# Side-chain replacements in a nanobody against 2,4-dihydroxyhept-2-ene-1,7-dioic acid aldolase

The target is 2,4-dihydroxyhept-2-ene-1,7-dioic acid aldolase from Gammaproteobacteria.

Target sequence: MFQAQTTVQAQKADKYIKTLAKHFSKKVTVENNEGVSKIIFSMGTCKMTLNNDTISLHCESSHQDGLEVVKDIISSHLIMLKELRSISIEWQDEMLIKD

Starting nanobody, numbered sequentially along the chain: DVQLVESGGGLVQAGGSLGLSCAASGTSYEAALMGWYRQAPGKQREMVATSSRFVRPRYADSAKGRFTISRDNAKNTVYLQMNSLKPEDTAVYYCNYILVDELLEYADYWGQGTQVTVSS

Modelled complex:
Amino acid sequence: MFQAQTTVQAQKADKYIKTLAKHFSKKVTVENNEGVSKIIFSMGTCKMTLNNDTISLHCESSHQDGLEVVKDIISSHLIMLKELRSISIEWQDEMLIKD
Amino acid sequence: DVQLVESGGGLVQAGGSLGLSCAASGTSYEAALMGWYRQAPGKQREMVATSSRFVRPRYADSAKGRFTISRDNAKNTVYLQMNSLKPEDTAVYYCNYILVDELLEYADYWGQGTQVTVSS
């Protein structure tokens, strides 16, 4: 399992996570659970977690190229949000070996 | 239908350089991921380099410092500049595009390959 994580900060973080979840739900399955939204793509997943003014994003895929695609989709949507338009998004990649 | 056309392969002496290119046609979608892969005789295909729109390029260890991937999104074209070539770089090089449509469905496409031969 390949993973990548990043965080973004915004004064409207709670509104942004809801806006993103609603947008994605028009196209793919989104599971919502108390401040966590899990977006389920065909090539992987992304969990969005709200913590105060921070959105944590955790992407996973069984394939490295699938992970890069999920990161690209998430990044392109984050920079459309007004407070995040000019940020530089830095992902921290990690490969997990699961038993 | 999406078609990928590679060019730039050929025969080169060890220590030499080649530039590969791959252009996509038959789509209006910007590629989420573009990449170069290679397959030497009797071996599995391996990643050489990948480029996305928002993340730094990834390189195989064998390519780092010698190869450079770049992309021109307006032309839907990916390039691979290969310097300091070694006989071990001899392989068929394939470009790979991953497109994501309006429904966030992903499809990957491959070129037919271009031969790179590095003589000692």

All structures and outcomes here are computed predictions, and none has been confirmed by experiment.

## 1. Leucine 103 to phenylalanine

Problem: Leu103, in the binder's CDR3, only grazes target Lys27 and Val28. What does changing it to phenylalanine do?

Solution: Predicted binding is about the same. The ring sits just as loosely against those residues, so its bulk probably finds nothing to fill. The starting design remains the parent, the best design so far.

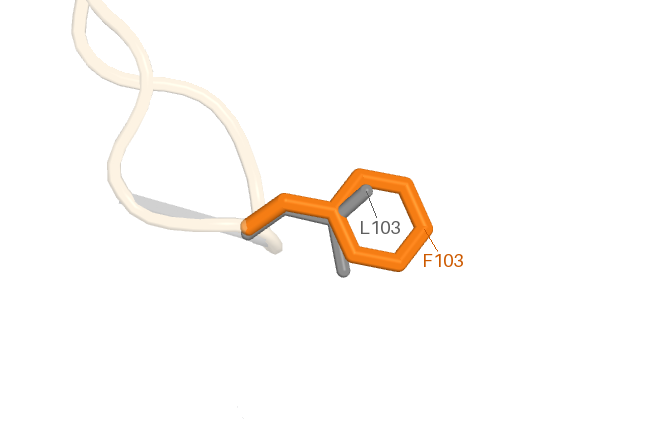
Leucine 103 to phenylalanine, with no target residue near enough to draw; close-ups show old side chains in gray, new ones in orange and target residues in blue. The close-ups each come from a single predicted structure, whose polar contacts are dashed; the description keeps to bonds found in a majority of the models.

## 2. Phenylalanine 54 to lysine

Problem: Phe54 in CDR2 lies against Asp72, Ser75, Ser76 and Ile79 on a target helix. How does lysine fare there?

Solution: It ranks worse, and Phe54 stays. The variant has no reliable pose, so its contacts are unknown. A flexible, charged chain may be a poor substitute for a broad ring.

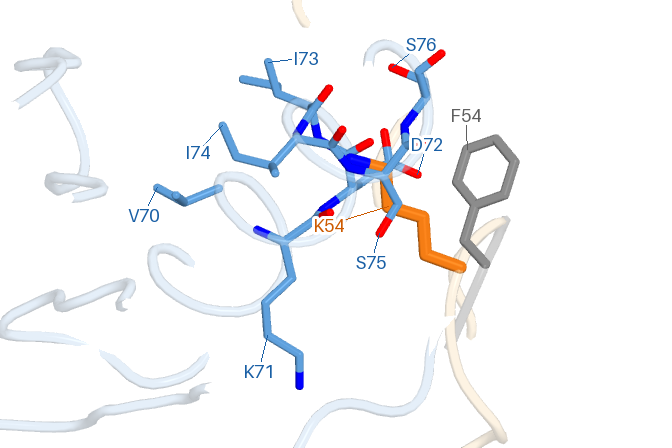
Phenylalanine 54 to lysine, laid onto the parent's pose near target Asp72, Ser75 and Ser76.

## 3. Arginine 58 to lysine

Problem: Arg58 in CDR2 rests on target Gln64 and Glu68 and forms a salt bridge with Asp93. What follows from switching to lysine?

Solution: The ranking hardly moves, and the parent stands. Lysine pairs with target Glu68 and Asp93 but also approaches the like charge of Lys71. Either positive side chain seems to suit this acidic patch.

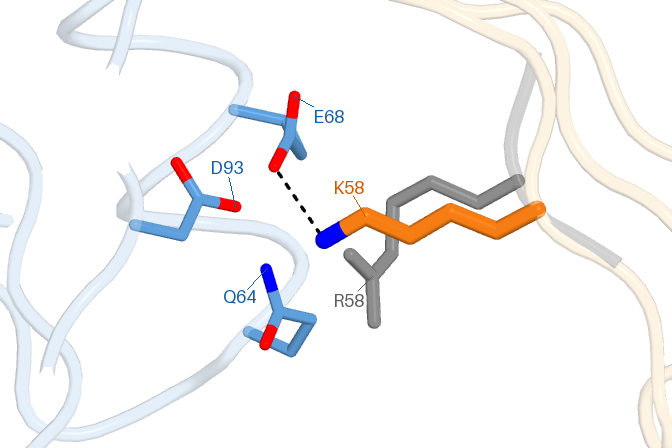
Arginine 58 to lysine, beside target Gln64, Glu68 and Asp93.

## 4. Alanine 32 to histidine

Problem: Ala32 in CDR1 touches target Asp72. What happens with histidine in its place?

Solution: Expected affinity is essentially unchanged, so the replacement is dropped. Histidine only brushes target Asp72 and Ile73. Binder Ser52 now touches Asp72, while Phe54 trades packing on it for a backbone hydrogen bond, apparently with no net benefit.

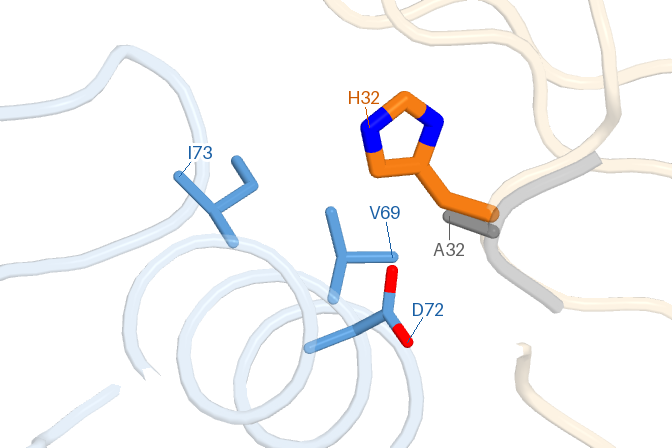
Alanine 32 to histidine, beside target Val69, Asp72 and Ile73.

## 5. Alanine 32 to arginine, leucine 103 to asparagine

Problem: Binder Ala32 meets target Asp72, and binder Leu103 skims target Lys27 and Val28. What if they become arginine and asparagine, respectively?

Solution: Predicted binding is much stronger, and this design becomes the parent. Arg32 forms a salt bridge with target Asp72, lies against Ile73 and hydrogen-bonds to Ser76. Binder Ser52 and the Phe54 backbone gain hydrogen bonds to Asp72, although binder Arg53 loses its salt bridge there. Asn103 remains peripheral. The contacts suggest that arginine's reach and charge matter, but this step cannot separate the replacements.

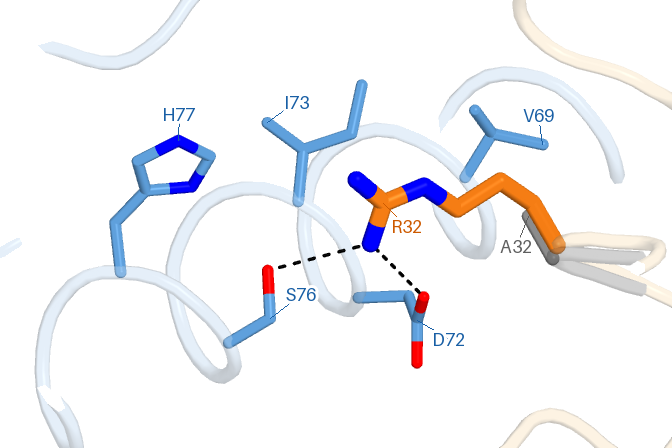
Alanine 32 to arginine, among target Val69, Asp72, Ile73, Ser76 and His77.

## 6. Arginine 58 to proline

Problem: In the new parent, binder Arg58 hydrogen-bonds to target Gln64 and forms salt bridges with Glu68 and Asp93. How does proline compare?

Solution: The calculation strongly disfavors it, and Arg58 stays. Proline makes only glancing contact with target Glu68 and Lys71. It lacks the charge and length that lysine preserved, a likely cause, and it may also strain the backbone.

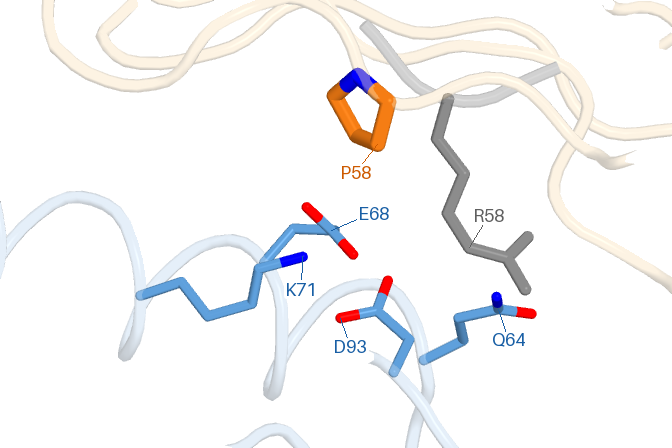
Arginine 58 to proline, near target Gln64, Glu68, Lys71 and Asp93.

## 7. Arginine 53 to isoleucine, arginine 56 to tyrosine

Problem: In CDR2, Arg53 hydrogen-bonds to target Asp72 through its backbone, and Arg56 forms a salt bridge with target Glu90. What comes of isoleucine at 53 with tyrosine at 56?

Solution: The pair is expected to reduce affinity sharply and is discarded. Ile53 keeps the backbone bond, whereas Tyr56 leaves Glu90 and hydrogen-bonds to target Ser88. Binder Arg32 also loses its bond to target Ser76. The missing salt bridge is a plausible cause, though neither replacement is tested alone.

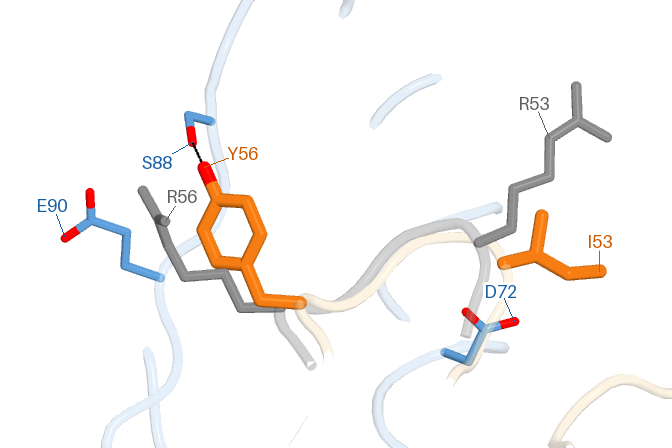
Arginine 53 to isoleucine and arginine 56 to tyrosine, with target Asp72, Ser88 and Glu90.

## 8. Phenylalanine 54 to glutamine

Problem: Binder Phe54 covers target Asp72, Ser76 and Ile79, and its backbone bonds to Asp72. What is the effect of glutamine?

Solution: This variant ranks far worse, leaving the parent in place. Gln54 loses those contacts and barely reaches target Glu68, while binder Arg58 loses its hydrogen bond to target Gln64. Together with the lysine result, this suggests that flexible polar chains cannot replace the ring's packing.

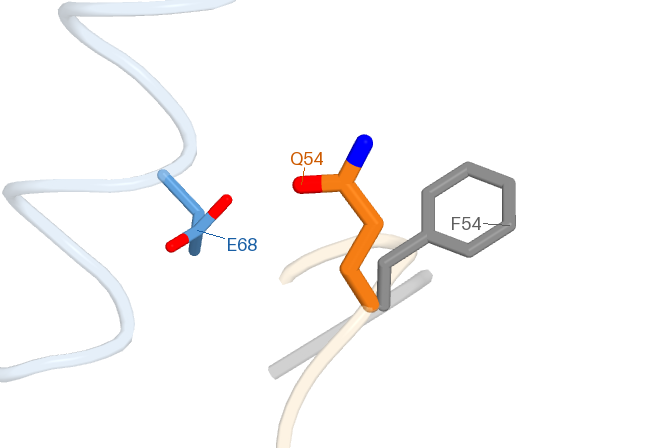
Phenylalanine 54 to glutamine, with the parent laid onto the new pose near target Glu68.

## 9. Arginine 32 to lysine, tyrosine 106 to asparagine

Problem: Binder Arg32 engages target Asp72, Ile73 and Ser76, while Tyr106 in CDR3 leans on target Met43. How do lysine at 32 and asparagine at 106 perform together?

Solution: Predicted binding is far weaker, so neither is kept. No trustworthy pose emerges. Lysine lacks arginine's broad hydrogen-bonding tip, and asparagine offers methionine little nonpolar surface, so either could be responsible.

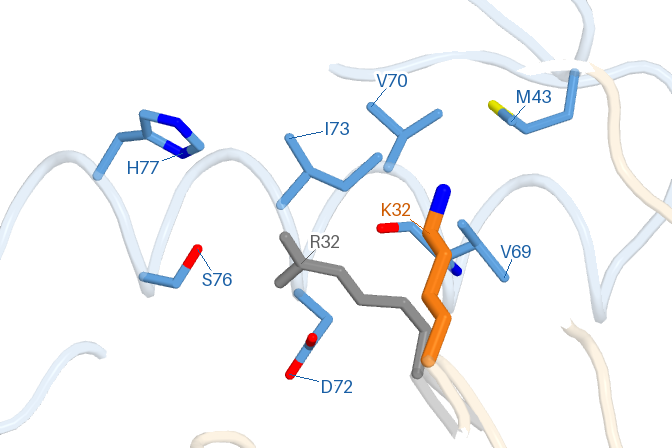
Arginine 32 to lysine, laid onto the parent's pose near target Asp72, Ile73 and Ser76.

## 10. Arginine 32 to tyrosine, serine 52 to histidine

Problem: Binder Arg32 pairs with target Asp72, and Ser52 in CDR2 hydrogen-bonds to the same aspartate. What if they become tyrosine and histidine, respectively?

Solution: The combination is predicted to destabilize the complex greatly and is set aside. Its pose is too uncertain to interpret. Two rings may crowd Asp72 while removing its positive partner, but their separate effects are unknown.

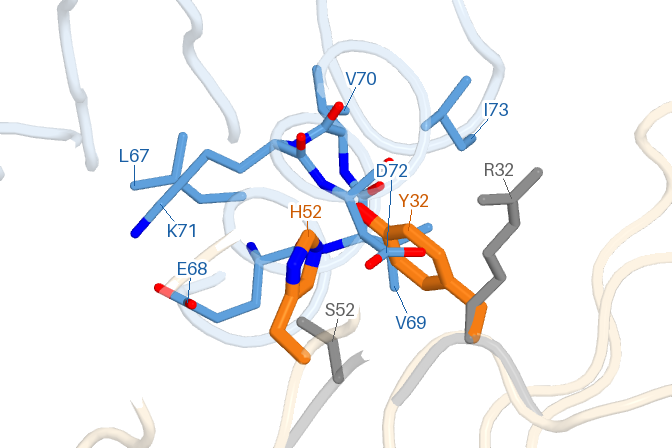
Arginine 32 to tyrosine and serine 52 to histidine, laid onto the parent's pose near target Glu68, Val69 and Asp72.

## 11. Leucine 104 to tyrosine

Problem: Leu104 in CDR3 nestles among target Phe24, Lys27, Val28 and Phe41. What does tyrosine do in this largely nonpolar pocket?

Solution: It is expected to enhance affinity, and the variant becomes the parent. Tyr104 keeps those contacts, extends to target Ile73 and His77, and hydrogen-bonds to His23 and His77. Binder Asn103 also gains a hydrogen bond to target Lys27. The ring probably fills the pocket more fully while its hydroxyl finds polar partners.

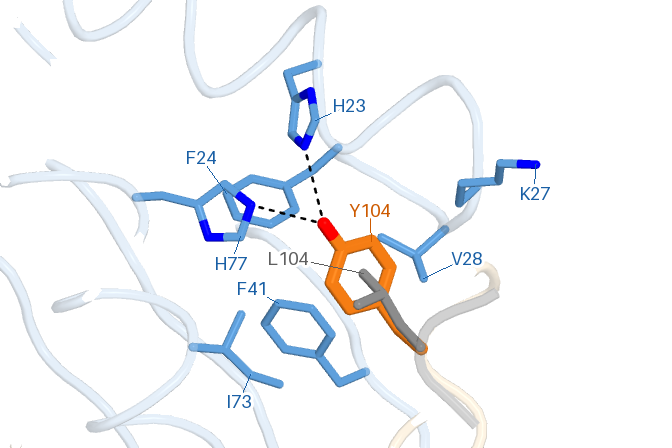
Leucine 104 to tyrosine, among target His23, Phe24, Lys27, Val28, Phe41, Ile73 and His77.

## 12. Arginine 32 to valine

Problem: Binder Arg32 still contacts target Asp72, Ile73 and Ser76. How does valine compare?

Solution: Predicted binding is weaker, and Arg32 stays. Valine touches target Val69 and Asp72 but can form neither the salt bridge nor the bond to Ser76. Binder Ser52 also lets go of Asp72, and a restored salt bridge from binder Arg53 evidently does not compensate. This single replacement supports a contribution from Arg32 itself.

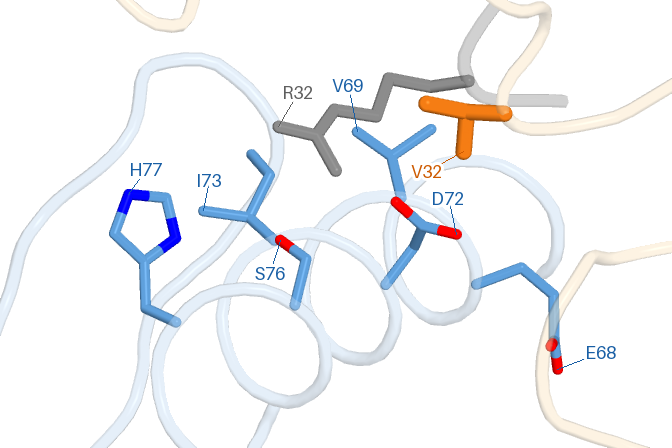
Arginine 32 to valine, near target Val69, Asp72, Ile73 and Ser76.

## 13. Arginine 53 to alanine

Problem: Binder Arg53 hydrogen-bonds to target Asp72 through its backbone. What happens when it becomes alanine?

Solution: The calculation has no clear preference, so the parent is retained. Ala53 makes the same backbone bond, suggesting that the long side chain is dispensable here. That points toward position 56 in step 7, without clearing isoleucine.

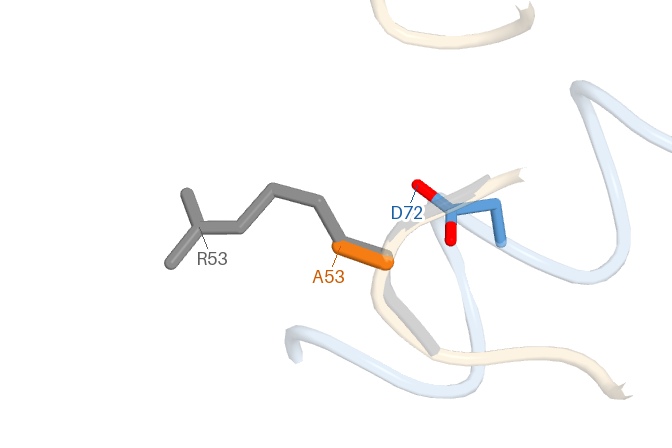
Arginine 53 to alanine, beside target Asp72.

## 14. Tyrosine 106 to proline

Problem: Binder Tyr106 rests against Met43 in a target loop. What does proline do here?

Solution: It is predicted to stabilize the complex, giving a new parent. Pro106 keeps the Met43 contact, binder Glu105 gains a hydrogen bond to target Ser42, and binder Arg32 reaches target Val69. Proline may stiffen CDR3 in a useful shape while staying nonpolar. The Glu105 bond also appears in step 12, so it is no sure explanation.

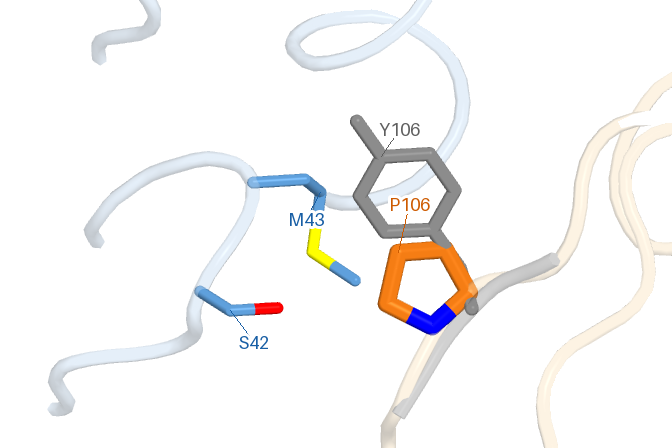
Tyrosine 106 to proline, beside target Ser42 and Met43.

## 15. Phenylalanine 54 to tyrosine

Problem: Binder Phe54 lies across target Asp72, Ser76 and Ile79. How does tyrosine fare?

Solution: It ranks about level with the parent, which stays. Tyr54 preserves the packing and the backbone bond to Asp72, and also touches target Ser75. Given the lysine and glutamine results, the aromatic ring seems to be what counts.

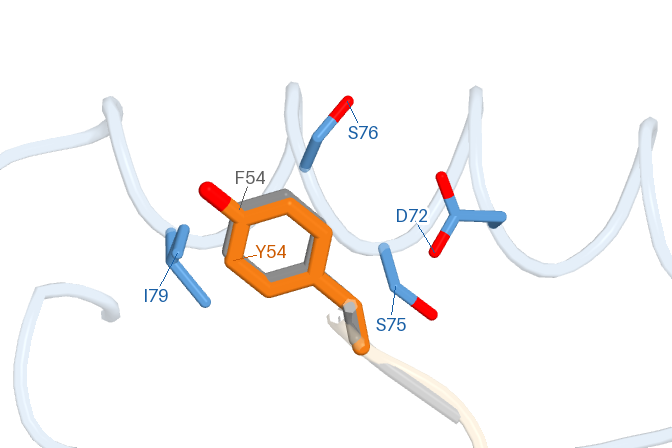
Phenylalanine 54 to tyrosine, against target Asp72, Ser75, Ser76 and Ile79.

## 16. Serine 52 to tyrosine

Problem: Binder Ser52 sits against target Asp72 and hydrogen-bonds to it. What follows from putting tyrosine there?

Solution: The calculation disfavors the replacement, and serine stays. Tyr52 lies on target Glu68 instead. Binder Arg53 regains its salt bridge to Asp72, but the backbone bonds from Arg53 and Phe54 are lost. A bulky ring probably displaces CDR2, as histidine may have done in step 10.

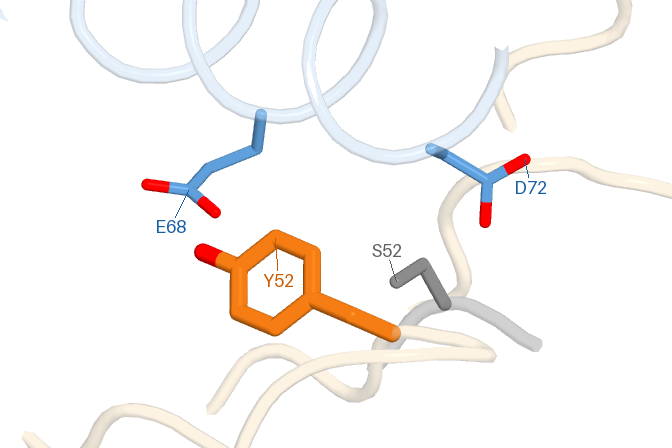
Serine 52 to tyrosine, near target Glu68 and Asp72.

## 17. Valine 55 to alanine

Problem: Val55 in CDR2 contacts target Lys71, Asp72 and Trp91. What is the effect of alanine?

Solution: Predicted binding changes little, and the parent is kept. Ala55 only skims target Glu68 and Lys71, and binder Ser52 loses its hold on Asp72. Binder Arg53 recovers its salt bridge, which might compensate, but the contacts do not clearly explain the tie.

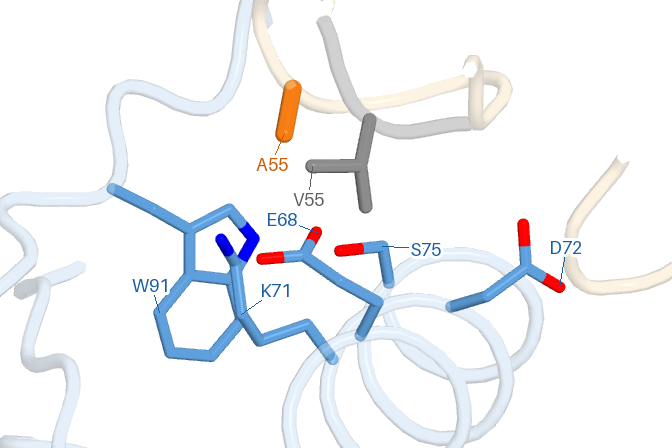
Valine 55 to alanine, near target Glu68, Lys71, Asp72 and Trp91.

## What the target wants from a binder

The best design is the parent from step 14, carrying Arg32, Asn103, Tyr104 and Pro106. It ranks far better than the start, and its interface is predicted with confidence.

Final sequence: DVQLVESGGGLVQAGGSLGLSCAASGTSYEARLMGWYRQAPGKQREMVATSSRFVRPRYADSAKGRFTISRDNAKNTVYLQMNSLKPEDTAVYYCNYILVDENYEPADYWGQGTQVTVSS

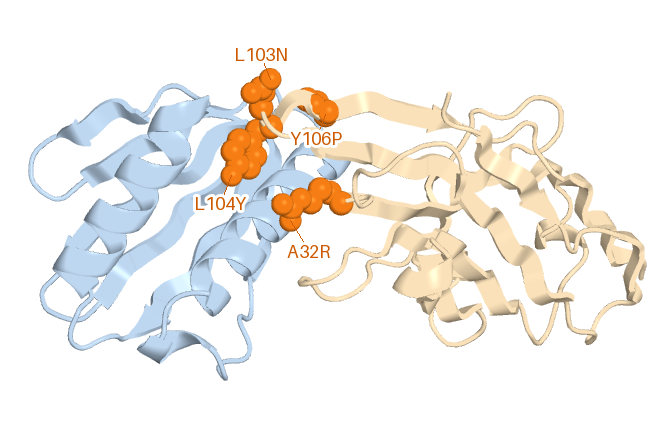
The final complex, with the target in pale blue, the binder in pale orange and side chains that differ from the start as orange spheres.

The predictions favor a binder that meets the target's acidic residues with long, positive side chains. Arginine at binder position 32 pairs with target Asp72, and arginine or lysine at 58 serves Glu68 and Asp93. Binder Arg56 facing target Glu90 looks worth keeping, on less direct evidence.

They also favor rings at selected sites: phenylalanine or tyrosine at binder position 54 over target Ser76 and Ile79, tyrosine at 104 in the pocket bordered by His23, Phe24 and His77, and proline at 106 against Met43. A small residue at 52 appears to let the CDR2 backbone reach Asp72. Positions 53 and 55 each tolerate alanine, and 103 seems permissive.

The calculations argue against removing the charge at 32 or 58, placing flexible polar chains at 54, and adding bulk at 52.